# Reading a nanobody interface, one question at a time

The target is a DUF3846 domain-containing protein from Streptomyces.

Target sequence: MATTPNAIWIDNGGYATRITLPADPEQRVTVNRAITNSSGMEAVDLGSRFTMWIDETGGMLGSHRRPDNDLATRLAHHYNVTGKIRGPVVITGPGLALLTEEGLDDVEYDLNANAFWGAP

Starting nanobody, numbered sequentially along the chain: QVQLVESGGGLVQPGGSLRLSCAASGFTISDYIMTWVRQAPGKGPEWIAVIFRDGRTYRTDSTKGRFTISRDNAKNTLYLQMTSLKPEDTALYYCAKNPTVIRLAEPPYRGPGTQVTVSS

Predicted starting complex, target first:
């Protein structure tokens, strides 16, 4: 179904929601690059089950720093990834794999818990 | 309109048991990830247990397996079964609905809570 969510988008304005990436892997790369506003993407491993896709420049655009992404940073810290995440990001399975419903639920839970409840 | 109303708290002696209830209206609890959270005086919120849409549950290690989350979909009600209660379990207990859209500026909807006081 074209409306079935399969990834999580986290913008730098403190907002996260489910989205649908294309089933075609080549189109998926193009759409993901557009959503992260990047010319190239960097994969950040969140354990073995999830990947956070960020701009490959570490959030820099020339001498200009992209806005901090607090939600994404809190999620990354939960997975022991240090530092600040900047700019909009997308969460998928490994290698741009599409998230299952279970994966979507797990990421949503991690985001919510780390934003609001002092989760471990 | 969404409502969550907790009940079943009170004063209990160490070693005692309580079952907390969280009655939901305005939405179907099985469509959302639902969570029990507690907040002791002078401390930040601590999540206790979660039940996912598919019925999977997880609980915090800090309670040493003494607390169990469950739900009754026919009654649209969430439960927390608490056993072997200790003074450190004294807190306000509330349930929360995990939103499908996460916004840092809008914490998850929660009920007013029910006080649990463990004291001789």
């Amino acid at each position: 179904m074209a409306t079935t969510p399969n990834a999580i988008w986290i913008d730098n304005g403190g907002y996260a929601t489910r989205i649908t990436l294309p089933a075609d892997p080549e189109q998926r790369v193009t759409v993901n690059r557009a959503i992260t506003n990047s010319s190239g993407m960097e994969a950040v491993d969140l354990g073995s089950r999830f990947t956070m896709w960020i701009d490959e420049t570490g959030g820099m655009l020339g001498s200009h720093r992209r806005p901090d992404n607090d939600l994404a940073t809190r999620l990354a810290h939960h997975y022991n990834v240090t530092g600040k995440i900047r700019g909009p990001v997308v969460i998928t399975g490994p290698g741009l794999a599409l998230l299952t419903e279970e994966g979507l639920d797990d990421v949503e839970y991690d985001l919510n818990a780390n934003a609001f409840w002092g989760a471990p | 309109q969404v409502q969550l109303v907790e009940s079943g708290g009170g004063l209990v002696q160490p070693g005692g048991s309580l079952r907390l209830s969280c009655a939901a209206s305005g939405f179907t609890i099985s469509d959302y990830i639902m969570t029990w959270v507690r907040q002791a005086p002078g401390k930040g919120p601590e999540w206790i247990a979660v039940i996912f849409r598919d019925g999977r549950t997880y609980r915090t290690d800090s309670t040493k397996g003494r607390f169990t989350i469950s739900r009754d979909n026919a009654k649209n009600t969430l439960y927390l079964q608490m056993t072997s209660l200790k003074p450190e379990d004294t807190a306000l207990y509330y349930c929360a609905k995990n939103p499908t859209v996460i916004r840092l500026a809008e914490p998850p909807y929660r009920g007013p809570g029910t006080q649990v006081t463990v004291s001789s």

Every structure and outcome here is a computed prediction, and nothing has been measured.

## 1. T100K and P108T

With the starting nanobody as the reference, what do T100K and P108T do in its CDR3 loop? The variant underperforms in silico. Binder T100 only grazes target A16, T17 and E108, whereas binder P108 rests against the target's aromatic F116 and W117. The variant has no reliable pose, so its contacts are unknown.

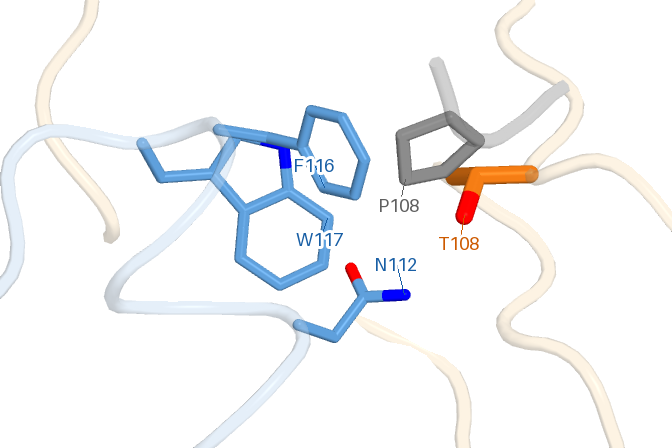
P108T overlaid on the reference pose near target N112, F116 and W117, with the old side chain gray, the new orange and target residues blue. Dashes in these pictures mark polar contacts in a single prediction; the description keeps to bonds found in a majority of the models.

## 2. N98L and P108L

What about two leucines in CDR3, N98L and P108L? They are predicted to destabilize the complex. Binder N98 contacts target N112 in the reference, but the variant cannot be placed confidently. Leucine keeps position 108 nonpolar, so proline's shape or rigidity may matter there.

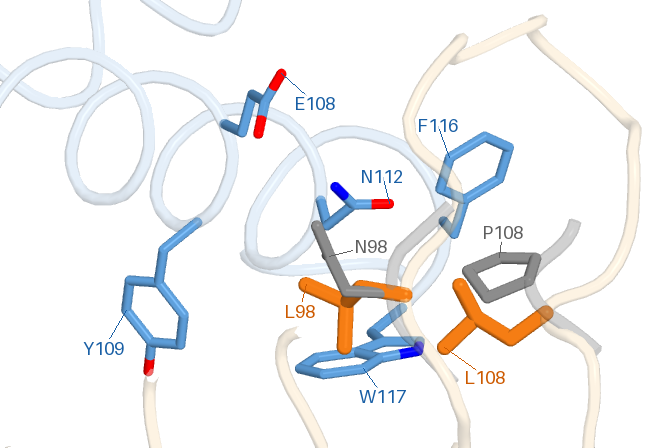
N98L and P108L beside target E108, Y109, N112, F116 and W117.

## 3. P99E and P108A

How does CDR3 respond to replacing two prolines, through P99E and P108A? In silico, it underperforms. Binder P99 only brushes target E108 and N112, and no dependable pose emerges after the changes. Glutamate might be repelled by target E108, while alanine offers the aromatic pair less surface.

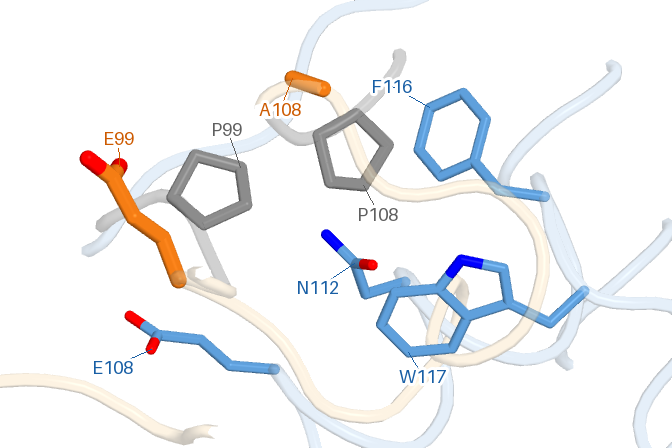
P99E and P108A overlaid on the reference pose near target E108, N112, F116 and W117.

## 4. P107D and P108L

And if adjacent prolines change, with P107D and P108L? The prediction is a destabilized complex. Both binder prolines lie against target F116, and the variant's placement is uncertain. Aspartate is costly to strip of water, so it may suit that aromatic surface poorly.

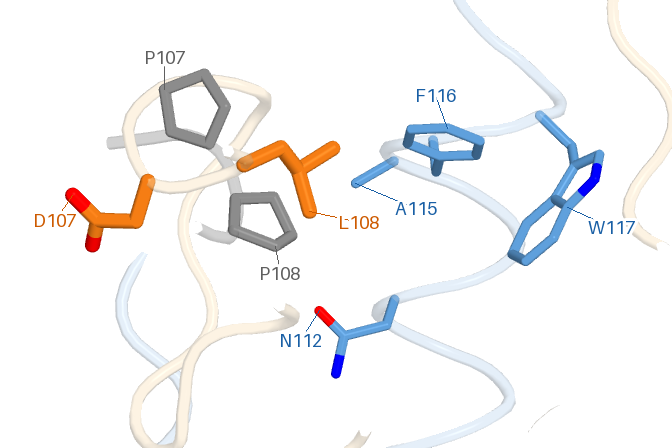
P107D and P108L near target N112, A115, F116 and W117.

## 5. N98L and P99L

What happens when N98L is paired with P99L? This variant outperforms the start by a wide margin in silico and becomes the reference. Binder L98 keeps the contact with target N112 and adds Y109 and W117, natural partners for a hydrophobic side chain. Binder L99 meets target F116, and its backbone hydrogen-bonds to target N112.

N98L also appears in round 2, so the difference lies in gaining L99, keeping P108, or both.

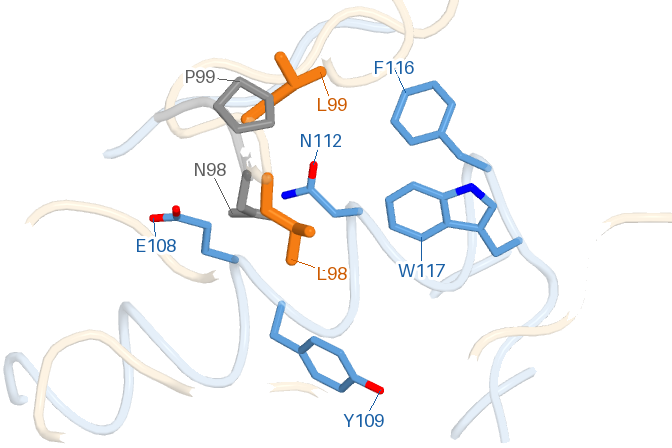
N98L and P99L among target E108, Y109, N112, F116 and W117.

## 6. I33T and T100I

Where do I33T in CDR1 and T100I in CDR3 take us? They underperform the new reference in silico. Binder I33 touches target D105, E108 and Y109, while the smaller threonine holds no steady contact. Binder position 100 trades target E108 for R18, and binder R53 shifts a salt bridge from target E108 to E101. Lost packing along that helix may explain the decline.

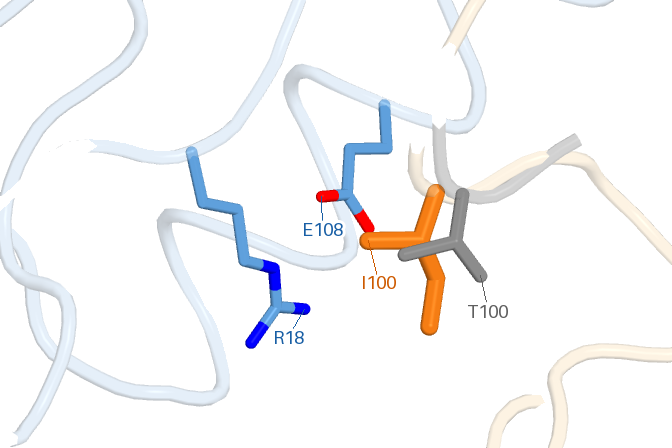
T100I with target R18 and E108.

## 7. R56A and I102L

What would you expect from R56A in CDR2 with I102L in CDR3? The pair is predicted to destabilize the complex severely, leaving no trustworthy pose. Binder R56 forms salt bridges with target E102 and D106, which alanine cannot make. Binder I102 pairs its backbone with target A16 and nestles against target L71, L111, N112 and F116, where leucine's different branching may fit less well.

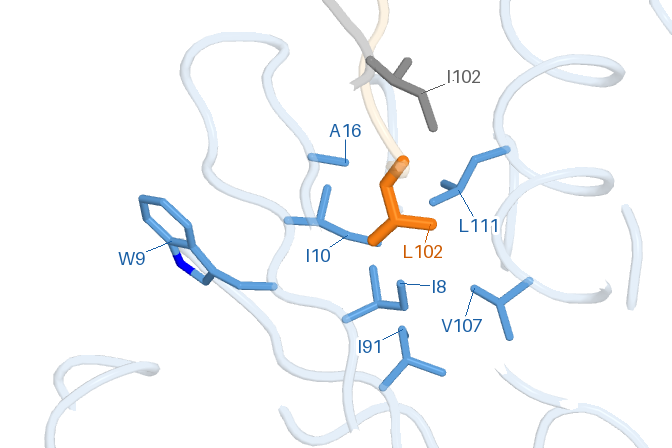
I102L overlaid on the reference pose among target I8, W9, I10, A16, I91, V107 and L111.

## 8. L99A and L104G

How do two smaller CDR3 residues, L99A and L104G, compare? They underperform heavily in silico. Binder L104 makes a backbone hydrogen bond to target G14 and packs against target L71 and A115. The variant cannot be placed reliably, but trimming both leucines plausibly removes nonpolar contact, and glycine may loosen the loop.

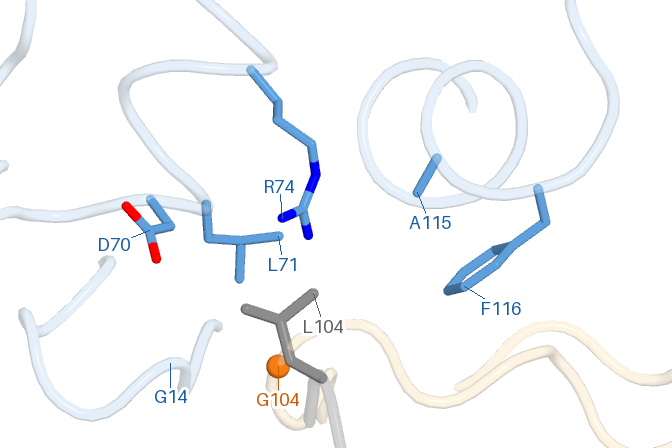
L104G near target G14, D70, L71, R74, A115 and F116.

## 9. L99A and P108L

What if L99A comes with P108L instead? Strong destabilization is predicted. Both original binder residues touch target F116, so the pair may disturb the same patch twice, although there is no firm pose to confirm it.

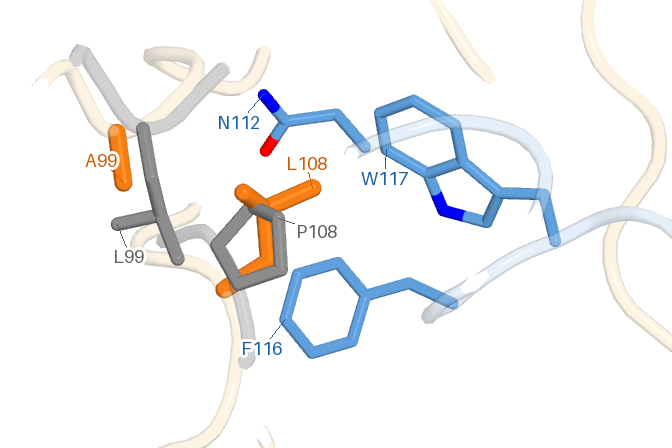
L99A and P108L beside target N112, F116 and W117.

## 10. Y58K and A96V

What follows from Y58K in CDR2 and A96V in CDR3? They are predicted to stabilize the complex, and both join the reference. Binder Y58 only skims target Y109, whereas K58 forms a salt bridge with target D106. Binder V96 meets target W117 as alanine does, with more nonpolar surface to offer. Framework W47 gains packing while binder I33 and T35 lose some, and neither change can be credited alone.

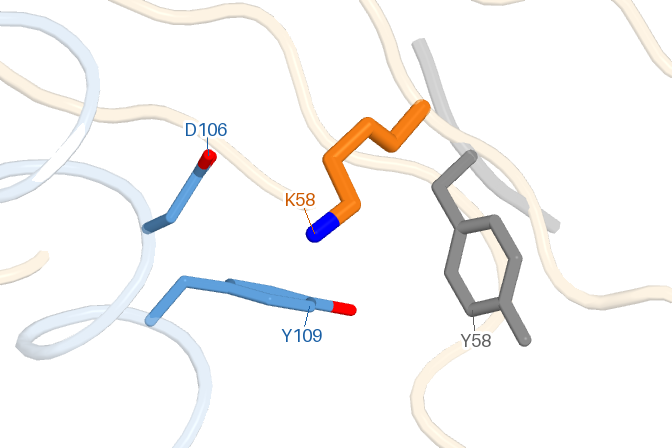
Y58K with target D106 and Y109.

## 11. R56N and L104P

How does the binder take R56N in CDR2 and L104P in CDR3? It underperforms sharply in silico, and its pose is unresolved. Neutral asparagine cannot reproduce the salt bridges to target E102 and D106. Proline lacks an amide hydrogen and constrains the backbone, which could disrupt pairing with target G14.

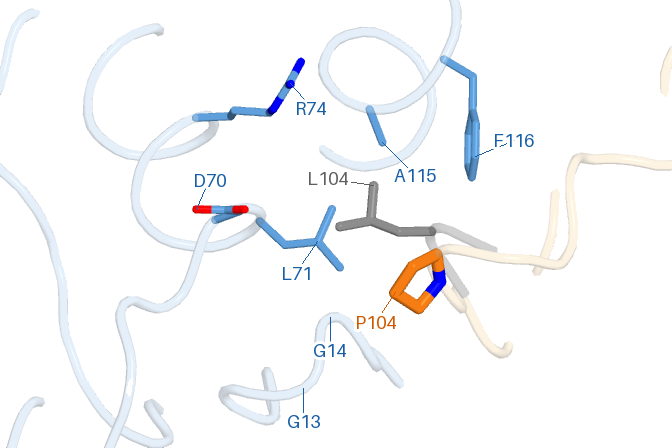
L104P near target G13, G14, D70, L71, R74, A115 and F116.

## 12. I33N and V101N

What of two asparagines, I33N in CDR1 and V101N in CDR3? Together they outperform the reference in silico and are carried forward. At binder position 33, packing against target D105 becomes a hydrogen bond. Binder position 101 exchanges packing against target Y15 for a hydrogen bond to T17. Set beside I33T in round 6, this suggests that a polar side chain helps when it reaches a partner.

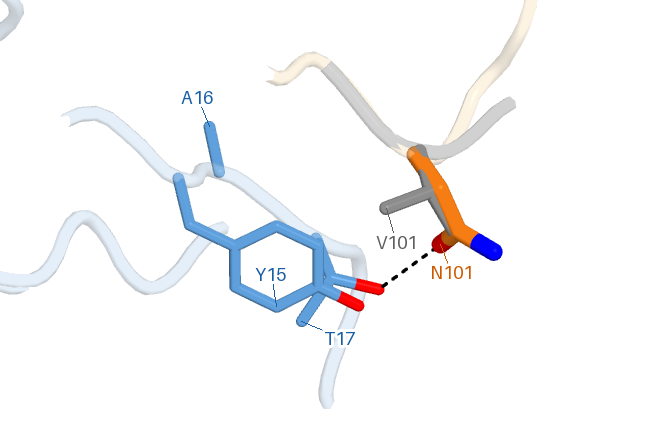
V101N beside target Y15, A16 and T17.

## 13. N101V and P107N

Which way do N101V and P107N, both in CDR3, move the result? They are predicted to destabilize the complex greatly. Binder V101 returns to target Y15 and gives up the T17 hydrogen bond. Binder P107 lies against target F116 and W117, but N107 hardly reaches F116, and neighboring binder P108 loses W117. Since earlier references tolerate valine, suspicion falls on P107N, though it is not tested alone.

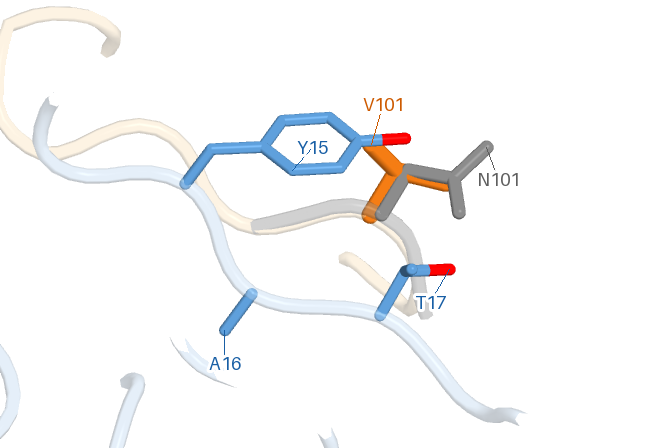
N101V beside target Y15, A16 and T17.

## 14. T35Y and R53Q

What do T35Y in CDR1 and R53Q in CDR2 bring? In silico the variant underperforms by far, with no convincing pose. Binder R53 sits near the like-charged target R18 but bridges to target E101 and D105, so glutamine would remove attraction along with repulsion. Binder T35 scarcely meets target Y109, and a bulky tyrosine may crowd its surroundings.

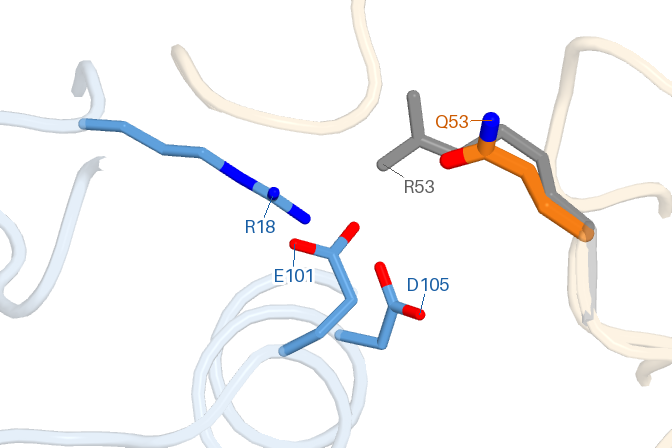
R53Q overlaid on the reference pose near target R18, E101 and D105.

## 15. R53N and N101D

And R53N in CDR2 with N101D in CDR3? Marked destabilization is predicted. No new contacts can be assigned, but position 53 again lacks the charge for its salt bridges. Both changes make the binder more negative, probably a poor match for the target's acidic helix.

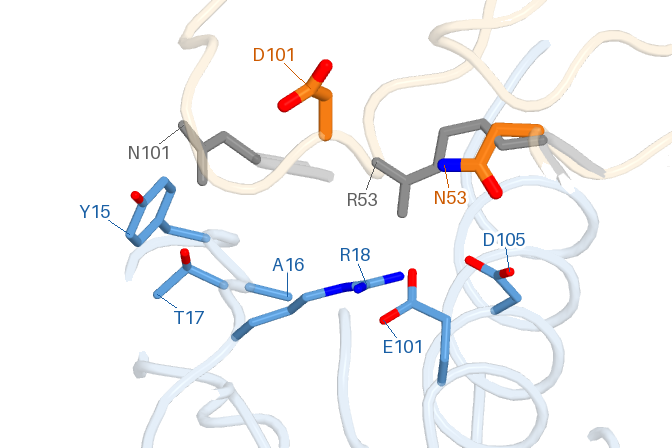
R53N and N101D overlaid on the reference pose near target Y15, A16, T17, R18, E101 and D105.

## 16. F52D and T100Y

How do F52D in CDR2 and T100Y in CDR3 fare? They greatly underperform in silico and leave the pose uncertain. Binder F52 lies against target D105 and Y109, so aspartate would replace an aromatic surface with an acid beside an acid. Tyrosine may also be too large where binder T100 meets target E108.

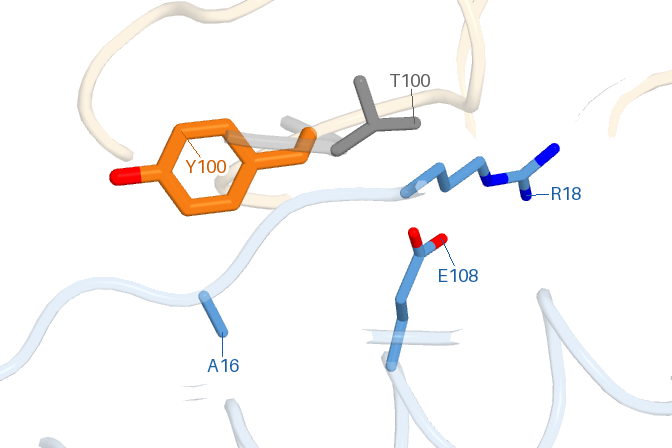
T100Y overlaid on the reference pose near target A16, R18 and E108.

## 17. R56S and P108T

What is your guess for R56S in CDR2 with P108T in CDR3? This pair is predicted to destabilize the complex strongly. Without a reliable pose we can only infer why: serine cannot form salt bridges with target E102 and D106, and threonine may fit target F116 and W117 less well than proline.

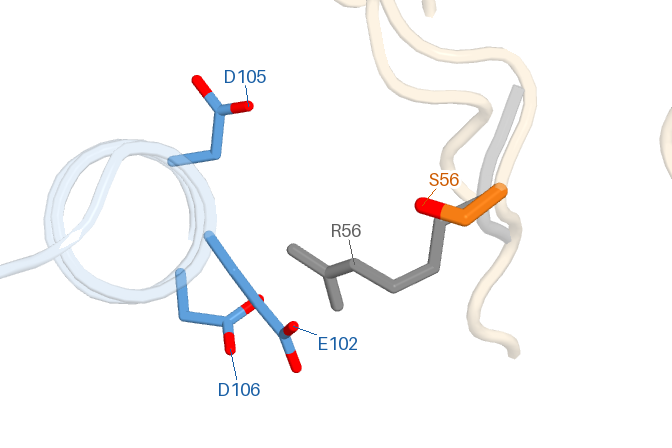
R56S overlaid on the reference pose near target E102, D105 and D106.

## What the target asks of a binder

The best design is the round 12 variant, which far outperforms the start in silico. It carries I33N, Y58K, A96V, N98L, P99L and V101N.

Final sequence: QVQLVESGGGLVQPGGSLRLSCAASGFTISDYNMTWVRQAPGKGPEWIAVIFRDGRTKRTDSTKGRFTISRDNAKNTLYLQMTSLKPEDTALYYCVKLLTNIRLAEPPYRGPGTQVTVSS

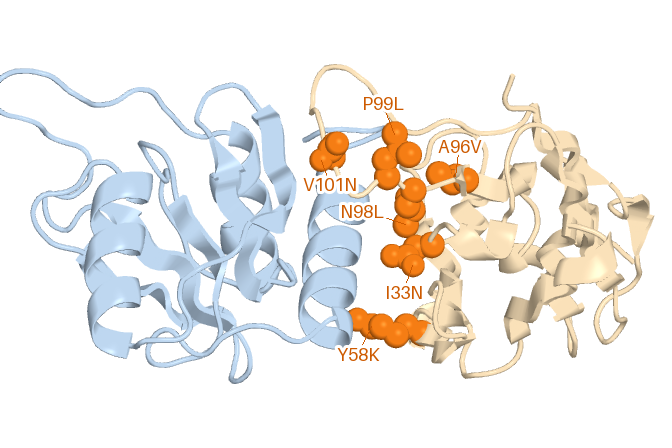
The final complex, with the target pale blue, the binder pale orange and side chains that differ from the start as orange spheres.

Because the changes come in pairs, each position's role is an inference. Facing the target's acidic E101, E102, D105 and D106, the predictions favor positive side chains at binder positions 53, 56 and 58, with aromatic F52 alongside. Around target N112, F116 and W117, they favor nonpolar binder residues: V96, L98, P107 and P108, supported by framework P45 and W47. Binder L99 belongs to the favored combination too, although it shows no steady contact in the final model.

Along the target's strand, the predictions favor keeping binder I102 and L104, whose backbones pair with target A16 and G14 while their side chains pack nearby. Asparagines at binder positions 33 and 101 supply hydrogen bonds to target D105 and T17. Variants fare worse in silico when they neutralize binder R53 or R56, replace P107 or P108, trim the CDR3 leucines, enlarge T100 or add acidic residues to the interface.